Mutating a minibinder against a DUF503 domain-containing protein

The binder covers a patch of a DUF503 domain-containing protein from a Dehalococcoidia bacterium where a helix runs beside a strand. Nonpolar side chains lie between the two, and charged ones, mostly acidic, line the borders.

Target sequence: MVLGILRIRLRFVAHSRKEKRAFVKSVVERLRHRFNAAVTEASDLNSLDLATIAVACLASDAAHADSQLHRIAGTVEAWHLDVEVVDIDTELIRL

Starting minibinder, 93 residues: MTAEEIARFLAGDDISLESLKAFADRISGLSKAEYEARLREAAEIEGSPEEVIAGRLIRFWLFGYRRARSPERKERYLRRAYRQAERYLRRRR

Predicted starting complex, target first:
């Protein structure tokens, strides 16, 4: 059993913290719904133009976990014309 | 691959889909930690923080490329690796 962790750092345009919170909430909720994964904002909390989204998912093995993390990252890349994925970090933890 | 070989690839202006496939094969024997250590070593010599970020993103997509079963997904991941390499080269000059 493997725990897959994905951290995606996004750069975007937000004109207020309220606008940033709405954007991040939308991303988190869409990912939770689509992938049945635990999702939260994890870093860059005091930045207006950056956000780090963390995702955790369980899989039967490392290959399945990796495949899922790549699909999640690819979905985020495909969603937004005005958002840049500026970093991706992954960790697989064998349980 | 050595840190120097990785740095030379990332600094090259002849990166293509075919050279990325070859790079994916050459780094496939390195763990993520081993690859990142060599990448940081390369950046300390002649690179920049941007090189480490680009190298991490390129590896992420190339690893997906190698493991994907669907031809469409393989192509998407390979093209994302190419976008990262192109973005890095453009930012350097």
């Amino acid at each position: 059993m493997v725990l897959g962790i994905l951290r995606i750092r996004l750069r975007f345009v937000a004109h207020s913290r309220k606008e940033k919170r709405a954007f991040v909430k939308s991303v988190v909720e869409r990912l939770r719904h689509r992938f049945n994964a635990a999702v939260t904002e994890a870093s860059d909390l005091n930045s207006l133009d950056l956000a780090t989204i963390a995702v955790a998912c369980l899989a039967s093995d490392a290959a399945h976990a990796d495949s899922q993390l790549h699909r999640i990252a690819g979905t985020v890349e495909a969603w937004h014309l005005d958002v840049e994925v500026v970093d991706i970090d992954t960790e697989l933890i064998r349980l | 691959m050595t840190a120097e070989e990785i740095a030379r690839f990332l600094a090259g202006d002849d990166i293509s889909l075919e050279s990325l496939k070859a790079f994916a094969d050459r780094i496939s024997g390195l763990s993520k930690a081993e690859y990142e250590a060599r990448l940081r070593e390369a950046a300390e010599i002649e690179g920049s923080p941007e090189e480490v970020i680009a190298g991490r993103l390129i590896r992420f997509w190339l690893f997906g490329y190698r493991r994907a079963r669907s031809p469409e997904r393989k192509e998407r991941y390979l093209r994302r690796a190419y976008r990262q390499a192109e973005r890095y080269l453009r930012r350097r000059r």

All structures and binding outcomes here come from computation, and none has been measured.

Binder helix 4 occupies the middle of the site. Its Phe60 rests against target His70, Ala73, Ile88 and Thr90, and its Trp61 against target Ala73, Gly74, Glu77 and Ile88. Binder Arg56 forms salt bridges with target Asp87 and Asp89 and a hydrogen bond to the backbone of target Ile88. Binder helices 3 and 5 add flanking contacts. Each mutant is made from, and compared with, the best binder so far, called the incumbent.

Mutant 1. Once Phe63Asp/Gln84Phe is introduced, the predicted interaction weakens. Binder Phe84 settles against target Glu77 and Val85, which the glutamine only grazes, but Asp63 gives up the old ring's contact with target Asp66. Placing one acid near another may outweigh the new packing. The starting design remains the incumbent.

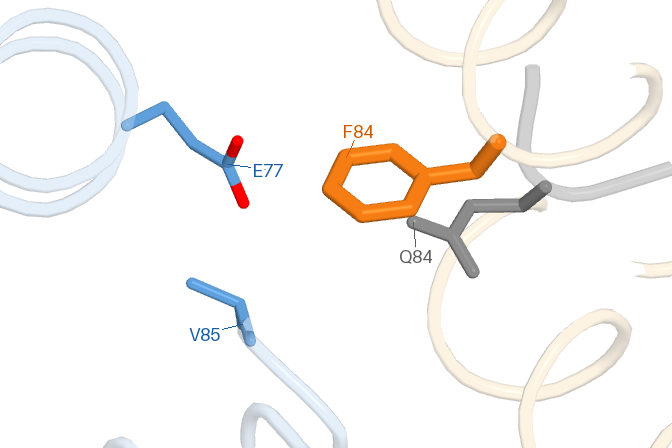
Gln84Phe beside target Glu77 and Val85, with the old side chain gray, the new one orange and target residues blue. Each close-up shows one of several predicted models, with close polar atoms joined by dashes; the text goes by what most predictions agree on, which may be fewer bonds.

Mutant 2. The Glu36Tyr/Phe60Met variant is predicted to bind the target far worse. Binder Tyr36 replaces a like-charge approach to target Asp89 with a hydrogen bond, which looks helpful. Met60 still reaches target His70, Ile88 and Thr90 but loses Ala73, so a flexible chain may fill this space less well than a flat ring.

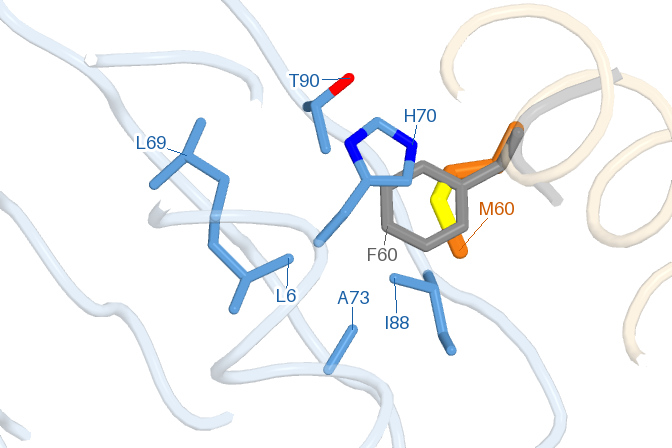
Phe60Met among target His70, Ala73, Ile88 and Thr90.

Mutant 3. Should the binder carry Arg56Tyr/Arg80Tyr, its affinity is expected to fall sharply. No reliable bound arrangement emerges, so the new contacts are unknown. Tyrosine cannot reproduce the salt bridges of binder Arg56, and the hydrogen bond from binder Arg80 to the backbone of target Gly74 is also at stake. This pair alone cannot separate the two effects.

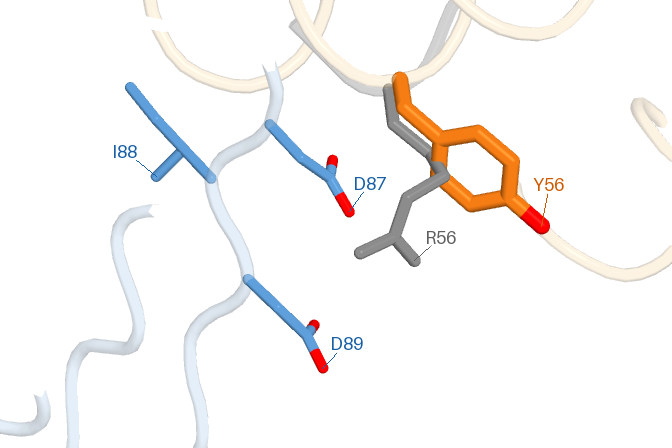
Arg56Tyr laid onto the incumbent's pose, near target Asp87, Ile88 and Asp89.

Mutant 4. Computed binding strength for Phe60Leu/Trp61Ile is far lower than for the incumbent. The binder cannot be placed with confidence. Both central aromatic rings give way to smaller aliphatic groups, which suggests that hydrophobic character alone is not enough to span the target's helix and strand.

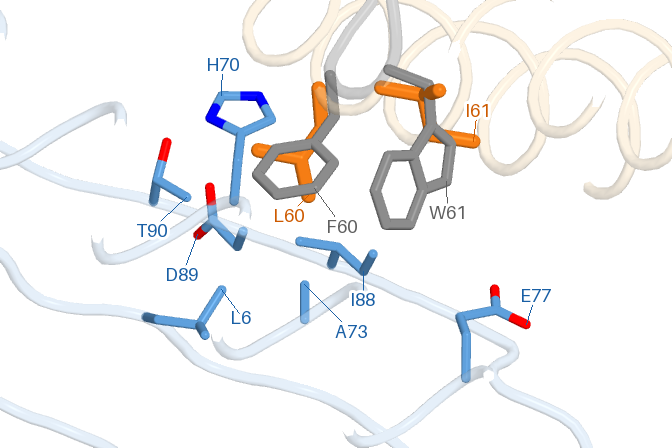
Phe60Leu/Trp61Ile laid onto the incumbent's pose, with target His70, Ala73, Glu77 and Ile88.

Mutant 5. With Arg56Leu/Arg83Tyr in place, the modelled interaction weakens greatly. Binder Leu56 merely brushes target Val86 and Asp87, without the arginine's salt bridges or hydrogen bond. Tyr83 finds no lasting partner, whereas Arg83 lightly touches target Glu77. A nonpolar side chain is probably a poor match for this acidic strand.

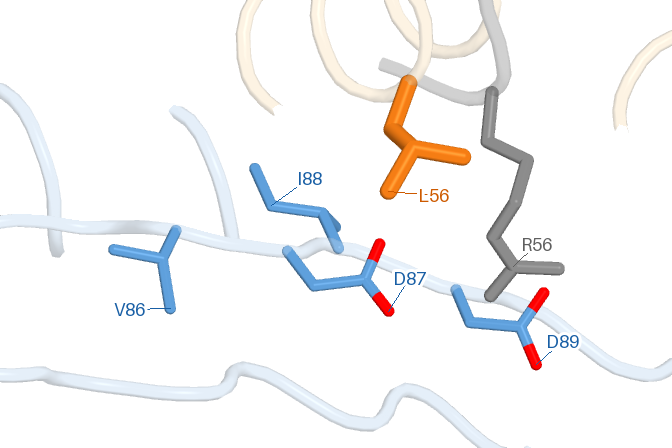
Arg56Leu beside target Val86, Asp87, Ile88 and Asp89.

Mutant 6. The Phe63Leu/Arg67Ile variant binds far worse in the prediction. Binder Leu63 loses the ring's contact with target Asp66, while Ile67 trades target Ala63 for Asp66, Ser67 and His70. Elsewhere, binder Lys32 and Arg56 lose their salt bridges to target Asp89. The added packing apparently fails to repay these losses.

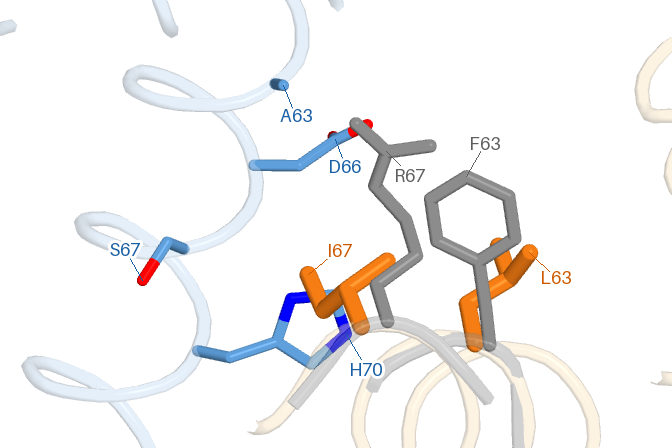
Phe63Leu/Arg67Ile near target Ala63, Asp66, Ser67 and His70.

Mutant 7. If the binder carries Arg56Ser/Arg91Lys, its predicted affinity falls. Binder Lys91 behaves like the arginine it replaces, pairing with target Glu84 while lying near target Arg11. Ser56 makes no steady contact and is the likelier cause, despite a new salt bridge between binder Glu50 and target Arg11.

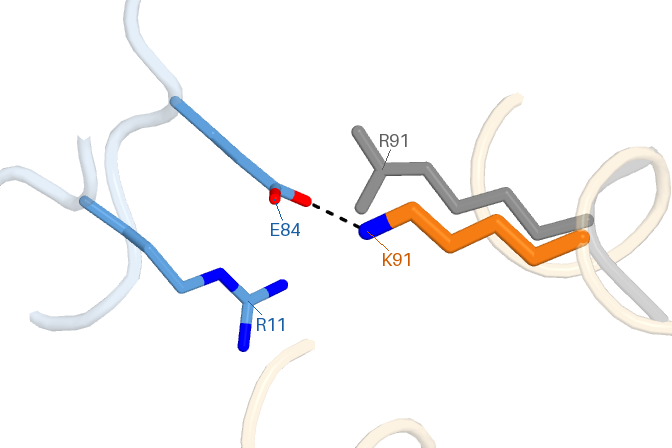
Arg91Lys near target Arg11 and Glu84, with the old binder laid onto the new pose.

Mutant 8. Modelled binding strength for Phe60Ser/Gln84Met is far below the incumbent's. There is no trustworthy pose in which to judge Met84. A small, polar serine would presumably leave empty the space that binder Phe60 fills between target His70 and Ile88.

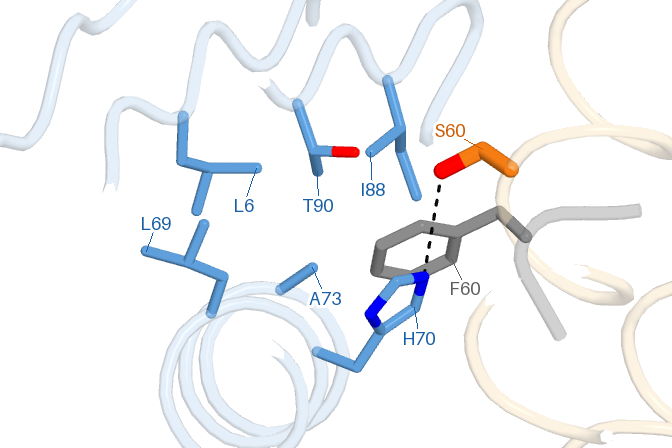
Phe60Ser among target Leu6, His70, Ala73 and Ile88.

Mutant 9. Once Ile53Phe/Phe60Thr is introduced, the computed interaction weakens severely. The docking is uncertain. Threonine lacks the reach of the binder's Phe60 ring, and a bulky Phe53 might crowd the spot where isoleucine just meets target Val86. Either could contribute.

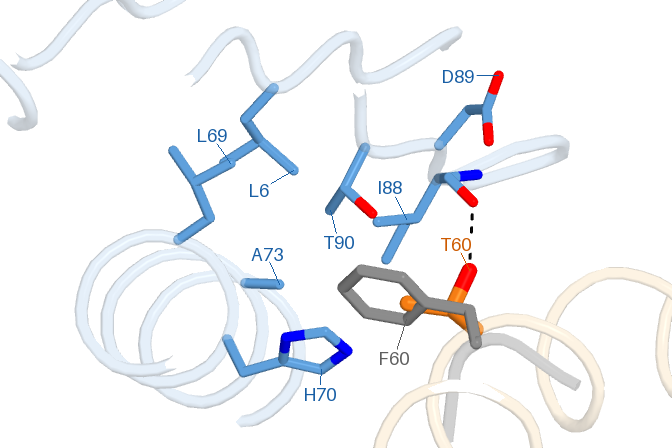
Phe60Thr among target His70, Ala73, Ile88 and Thr90.

Mutant 10. The Phe60Glu/Arg91Gln variant is expected to bind far worse. No dependable complex is obtained. Glu60 would push a charge into largely nonpolar surroundings, where shedding water is costly, and neutral Gln91 cannot keep the binder's salt bridge to target Glu84.

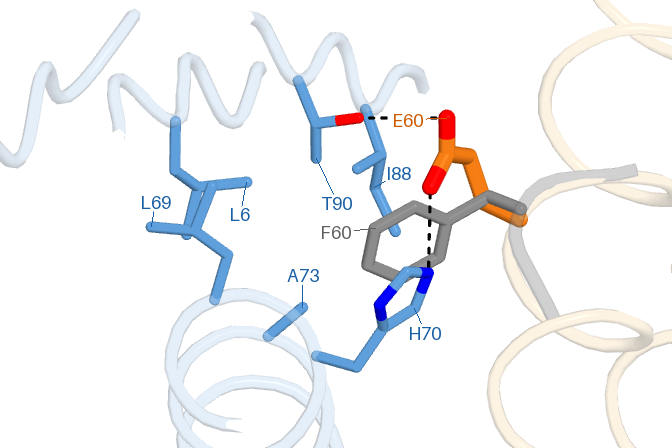
Phe60Glu among target Leu6, Leu69, His70 and Ile88.

Mutant 11. Should the binder carry Ile53Met/Arg56His, its affinity is predicted to drop. Binder Met53 skims target Val86 much as isoleucine does. His56 keeps the hydrogen bond to the backbone of target Ile88 and forms one with target Asp87, but makes no salt bridge. Mostly neutral histidine seems only a partial substitute for arginine.

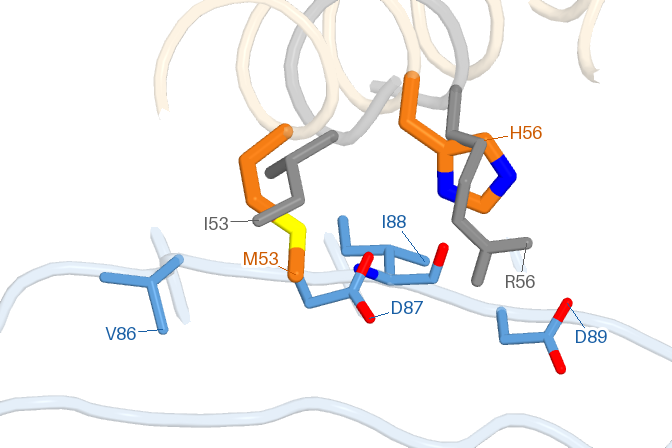
Ile53Met/Arg56His along target Val86, Asp87, Ile88 and Asp89.

Mutant 12. Predicted binding strength for Leu57Arg/Gly64Gln is much lower than for the incumbent. The binding mode is unresolved, but the old contacts offer clues. Binder Leu57 lies against target Asp87 and Ile88, and a long, charged arginine may spoil that fit. Binder Gly64 comes close enough for a backbone hydrogen bond with target His70, perhaps leaving little room for a side chain.

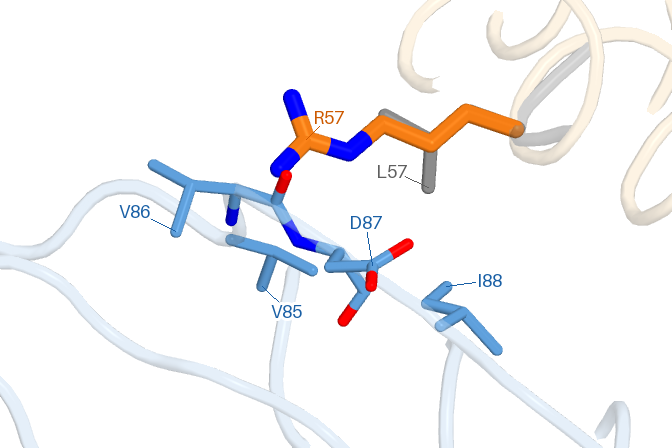
Leu57Arg laid onto the incumbent's pose, beside target Val85, Val86, Asp87 and Ile88.

Mutant 13. With Leu57Ile/Phe60Leu introduced, the modelled interaction becomes far weaker. Although both mutations look conservative, no convincing pose results. Isoleucine branches closer to the backbone than leucine, and Leu60 lacks the broad aromatic face, so exact shape appears to matter around target Ile88, which both original residues touch.

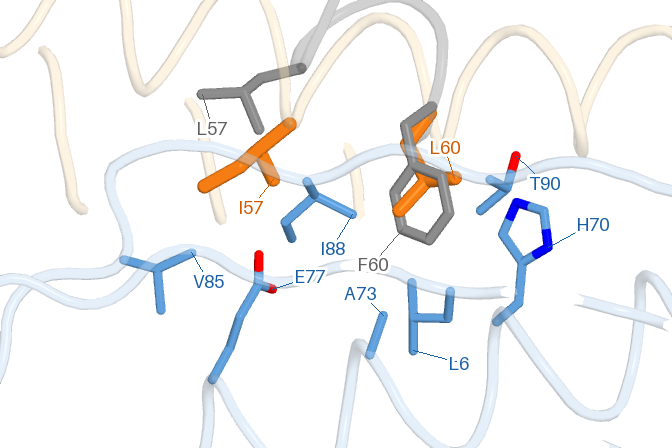
Leu57Ile/Phe60Leu with target His70, Ala73, Val85 and Ile88.

Mutant 14. The Arg56His/Arg67Asn variant is computed to bind far worse. This time binder His56 only grazes target Asp87, and Asn67 loses the arginine's contact with target Ala63 without finding another. Histidine's hydrogen bonds in mutant 11 thus seem to depend on context. Removing two positive charges may also lessen attraction to this acidic surface.

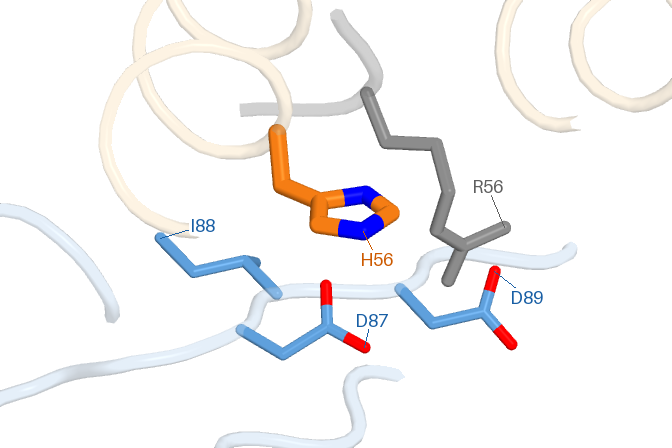
Arg56His beside target Asp87, Ile88 and Asp89.

Mutant 15. If the binder carries Trp61Asn/Gly64Glu, its expected affinity falls steeply. Its placement on the target is unreliable. Asparagine is probably too small to cover target Ala73, Gly74 and Glu77 as tryptophan does, and Glu64 would add bulk and charge beside target His70. The starting design is still the incumbent.

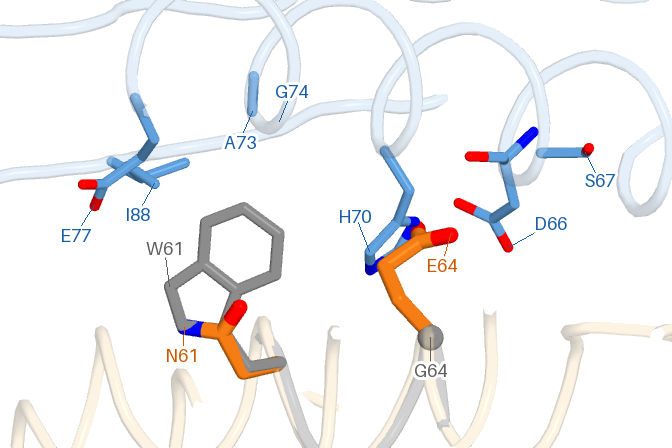
Trp61Asn/Gly64Glu laid onto the incumbent's pose, with target Asp66, His70, Gly74 and Glu77.

Mutant 16. Predicted binding strength for Arg73Glu/Arg80Tyr is higher than for the incumbent. Binder Arg73 sits next to the like charge of target Arg71, and Glu73 turns that encounter into a salt bridge. Tyr80 gives up the hydrogen bond to the backbone of target Gly74 but lies against both Gly74 and Glu77, and binder Arg87 gains a salt bridge to that glutamate. The charge reversal is a plausible cause, though neither mutation is tested alone. Because Tyr80 is tolerated here, suspicion in mutant 3 shifts toward Arg56Tyr. Arg73Glu/Arg80Tyr is carried forward as the new incumbent.

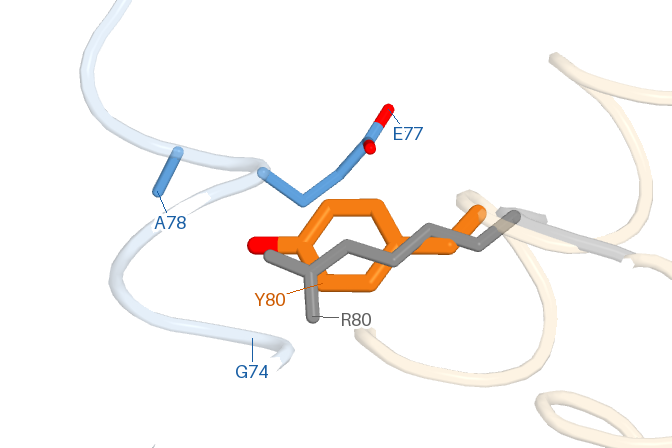
Arg80Tyr beside target Gly74, Glu77 and Ala78.

Mutant 17. Once Phe60Leu/Trp61Met is introduced, the predicted interaction weakens drastically. As in mutant 4, removing both rings leaves no credible pose. Flexible methionine apparently cannot rescue the packing around target Ala73 and Ile88, even with the altered binder helix 5, and the incumbent stands.

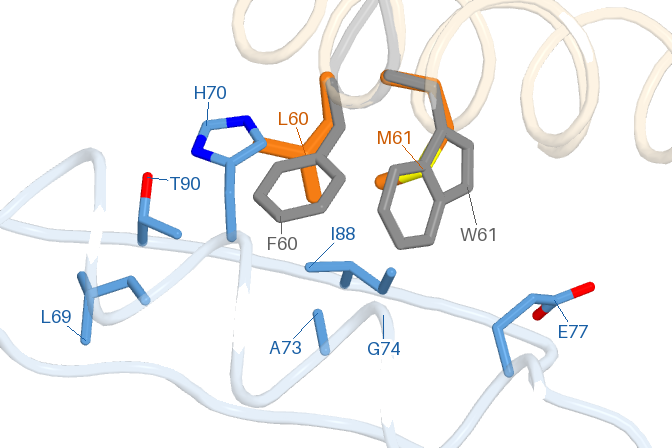
Phe60Leu/Trp61Met laid onto the incumbent's pose, with target His70, Ala73, Gly74 and Ile88.

Mutant 18. The Ser48Asp/Ile53Pro variant is predicted to bind the target better. Binder Pro53 nestles against target Asp87, whereas isoleucine only brushes Val86. Binder Leu57 gains contact with target Val85, binder Phe60 reaches target Leu6, and binder Gln84 hydrogen bonds to target Glu77. In exchange, binder Arg56 loses its bonds to target Ile88 and Asp89, and binder Lys32 its bond to the backbone of target Thr90. A rigid proline early in helix 4 may adjust how the helix sits. Binder position 48 lies in a loop and has no steady contact before or after, so contacts cannot explain any part it plays. Both mutations are kept.

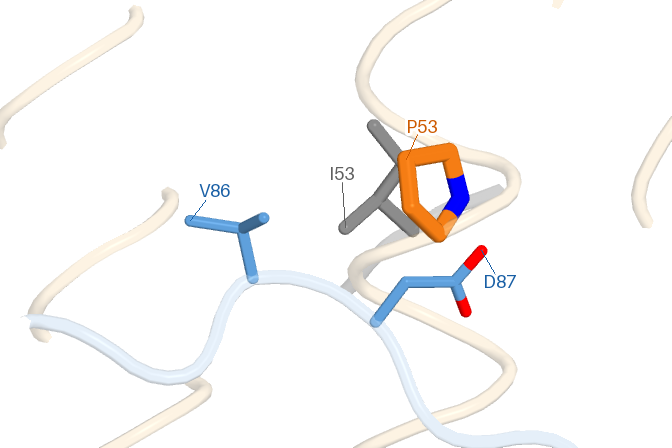
Ile53Pro beside target Val86 and Asp87.

The best design overall carries Ser48Asp/Ile53Pro/Arg73Glu/Arg80Tyr. It is predicted to bind far better than the starting design, and its interface is modelled with confidence.

Final sequence: MTAEEIARFLAGDDISLESLKAFADRISGLSKAEYEARLREAAEIEGDPEEVPAGRLIRFWLFGYRRARSPEEKERYLRYAYRQAERYLRRRR

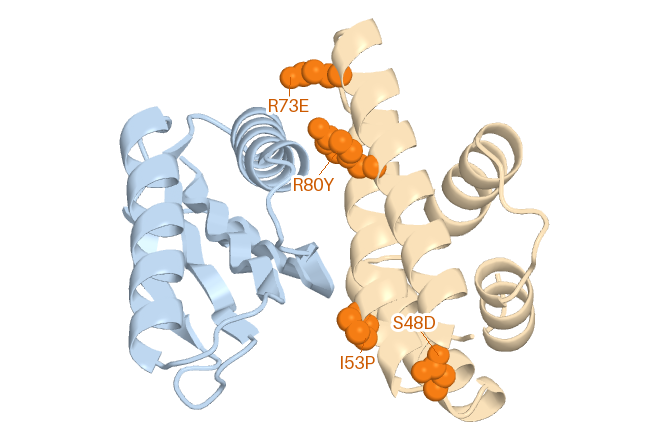
The whole final complex, with the target pale blue, the binder pale orange and the side chains that differ from the start as orange spheres.

For this target, the predictions favor an aromatic center, with binder Phe60 and Trp61 spanning the target's helix and strand, Leu57 against the strand and a small Gly64 beside target His70. Every mutant that replaces either ring is predicted to bind far worse, although each carries two mutations.

Around that center, the predictions favor complementary charges. In the final model, binder Arg56 pairs with target Asp87, while binder Lys32, Arg67 and Arg91 pair with target Asp89, Asp66 and Glu84 respectively. Binder Arg83 and Arg87 meet target Glu77. The gains come at the margins, and as pairs: an acid at binder position 73 facing target Arg71 together with tyrosine at 80, and proline at 53 together with aspartate at 48. The predictions argue against shrinking the central rings, putting polar groups in their place, enlarging binder Gly64, or taking the positive charge from binder position 56.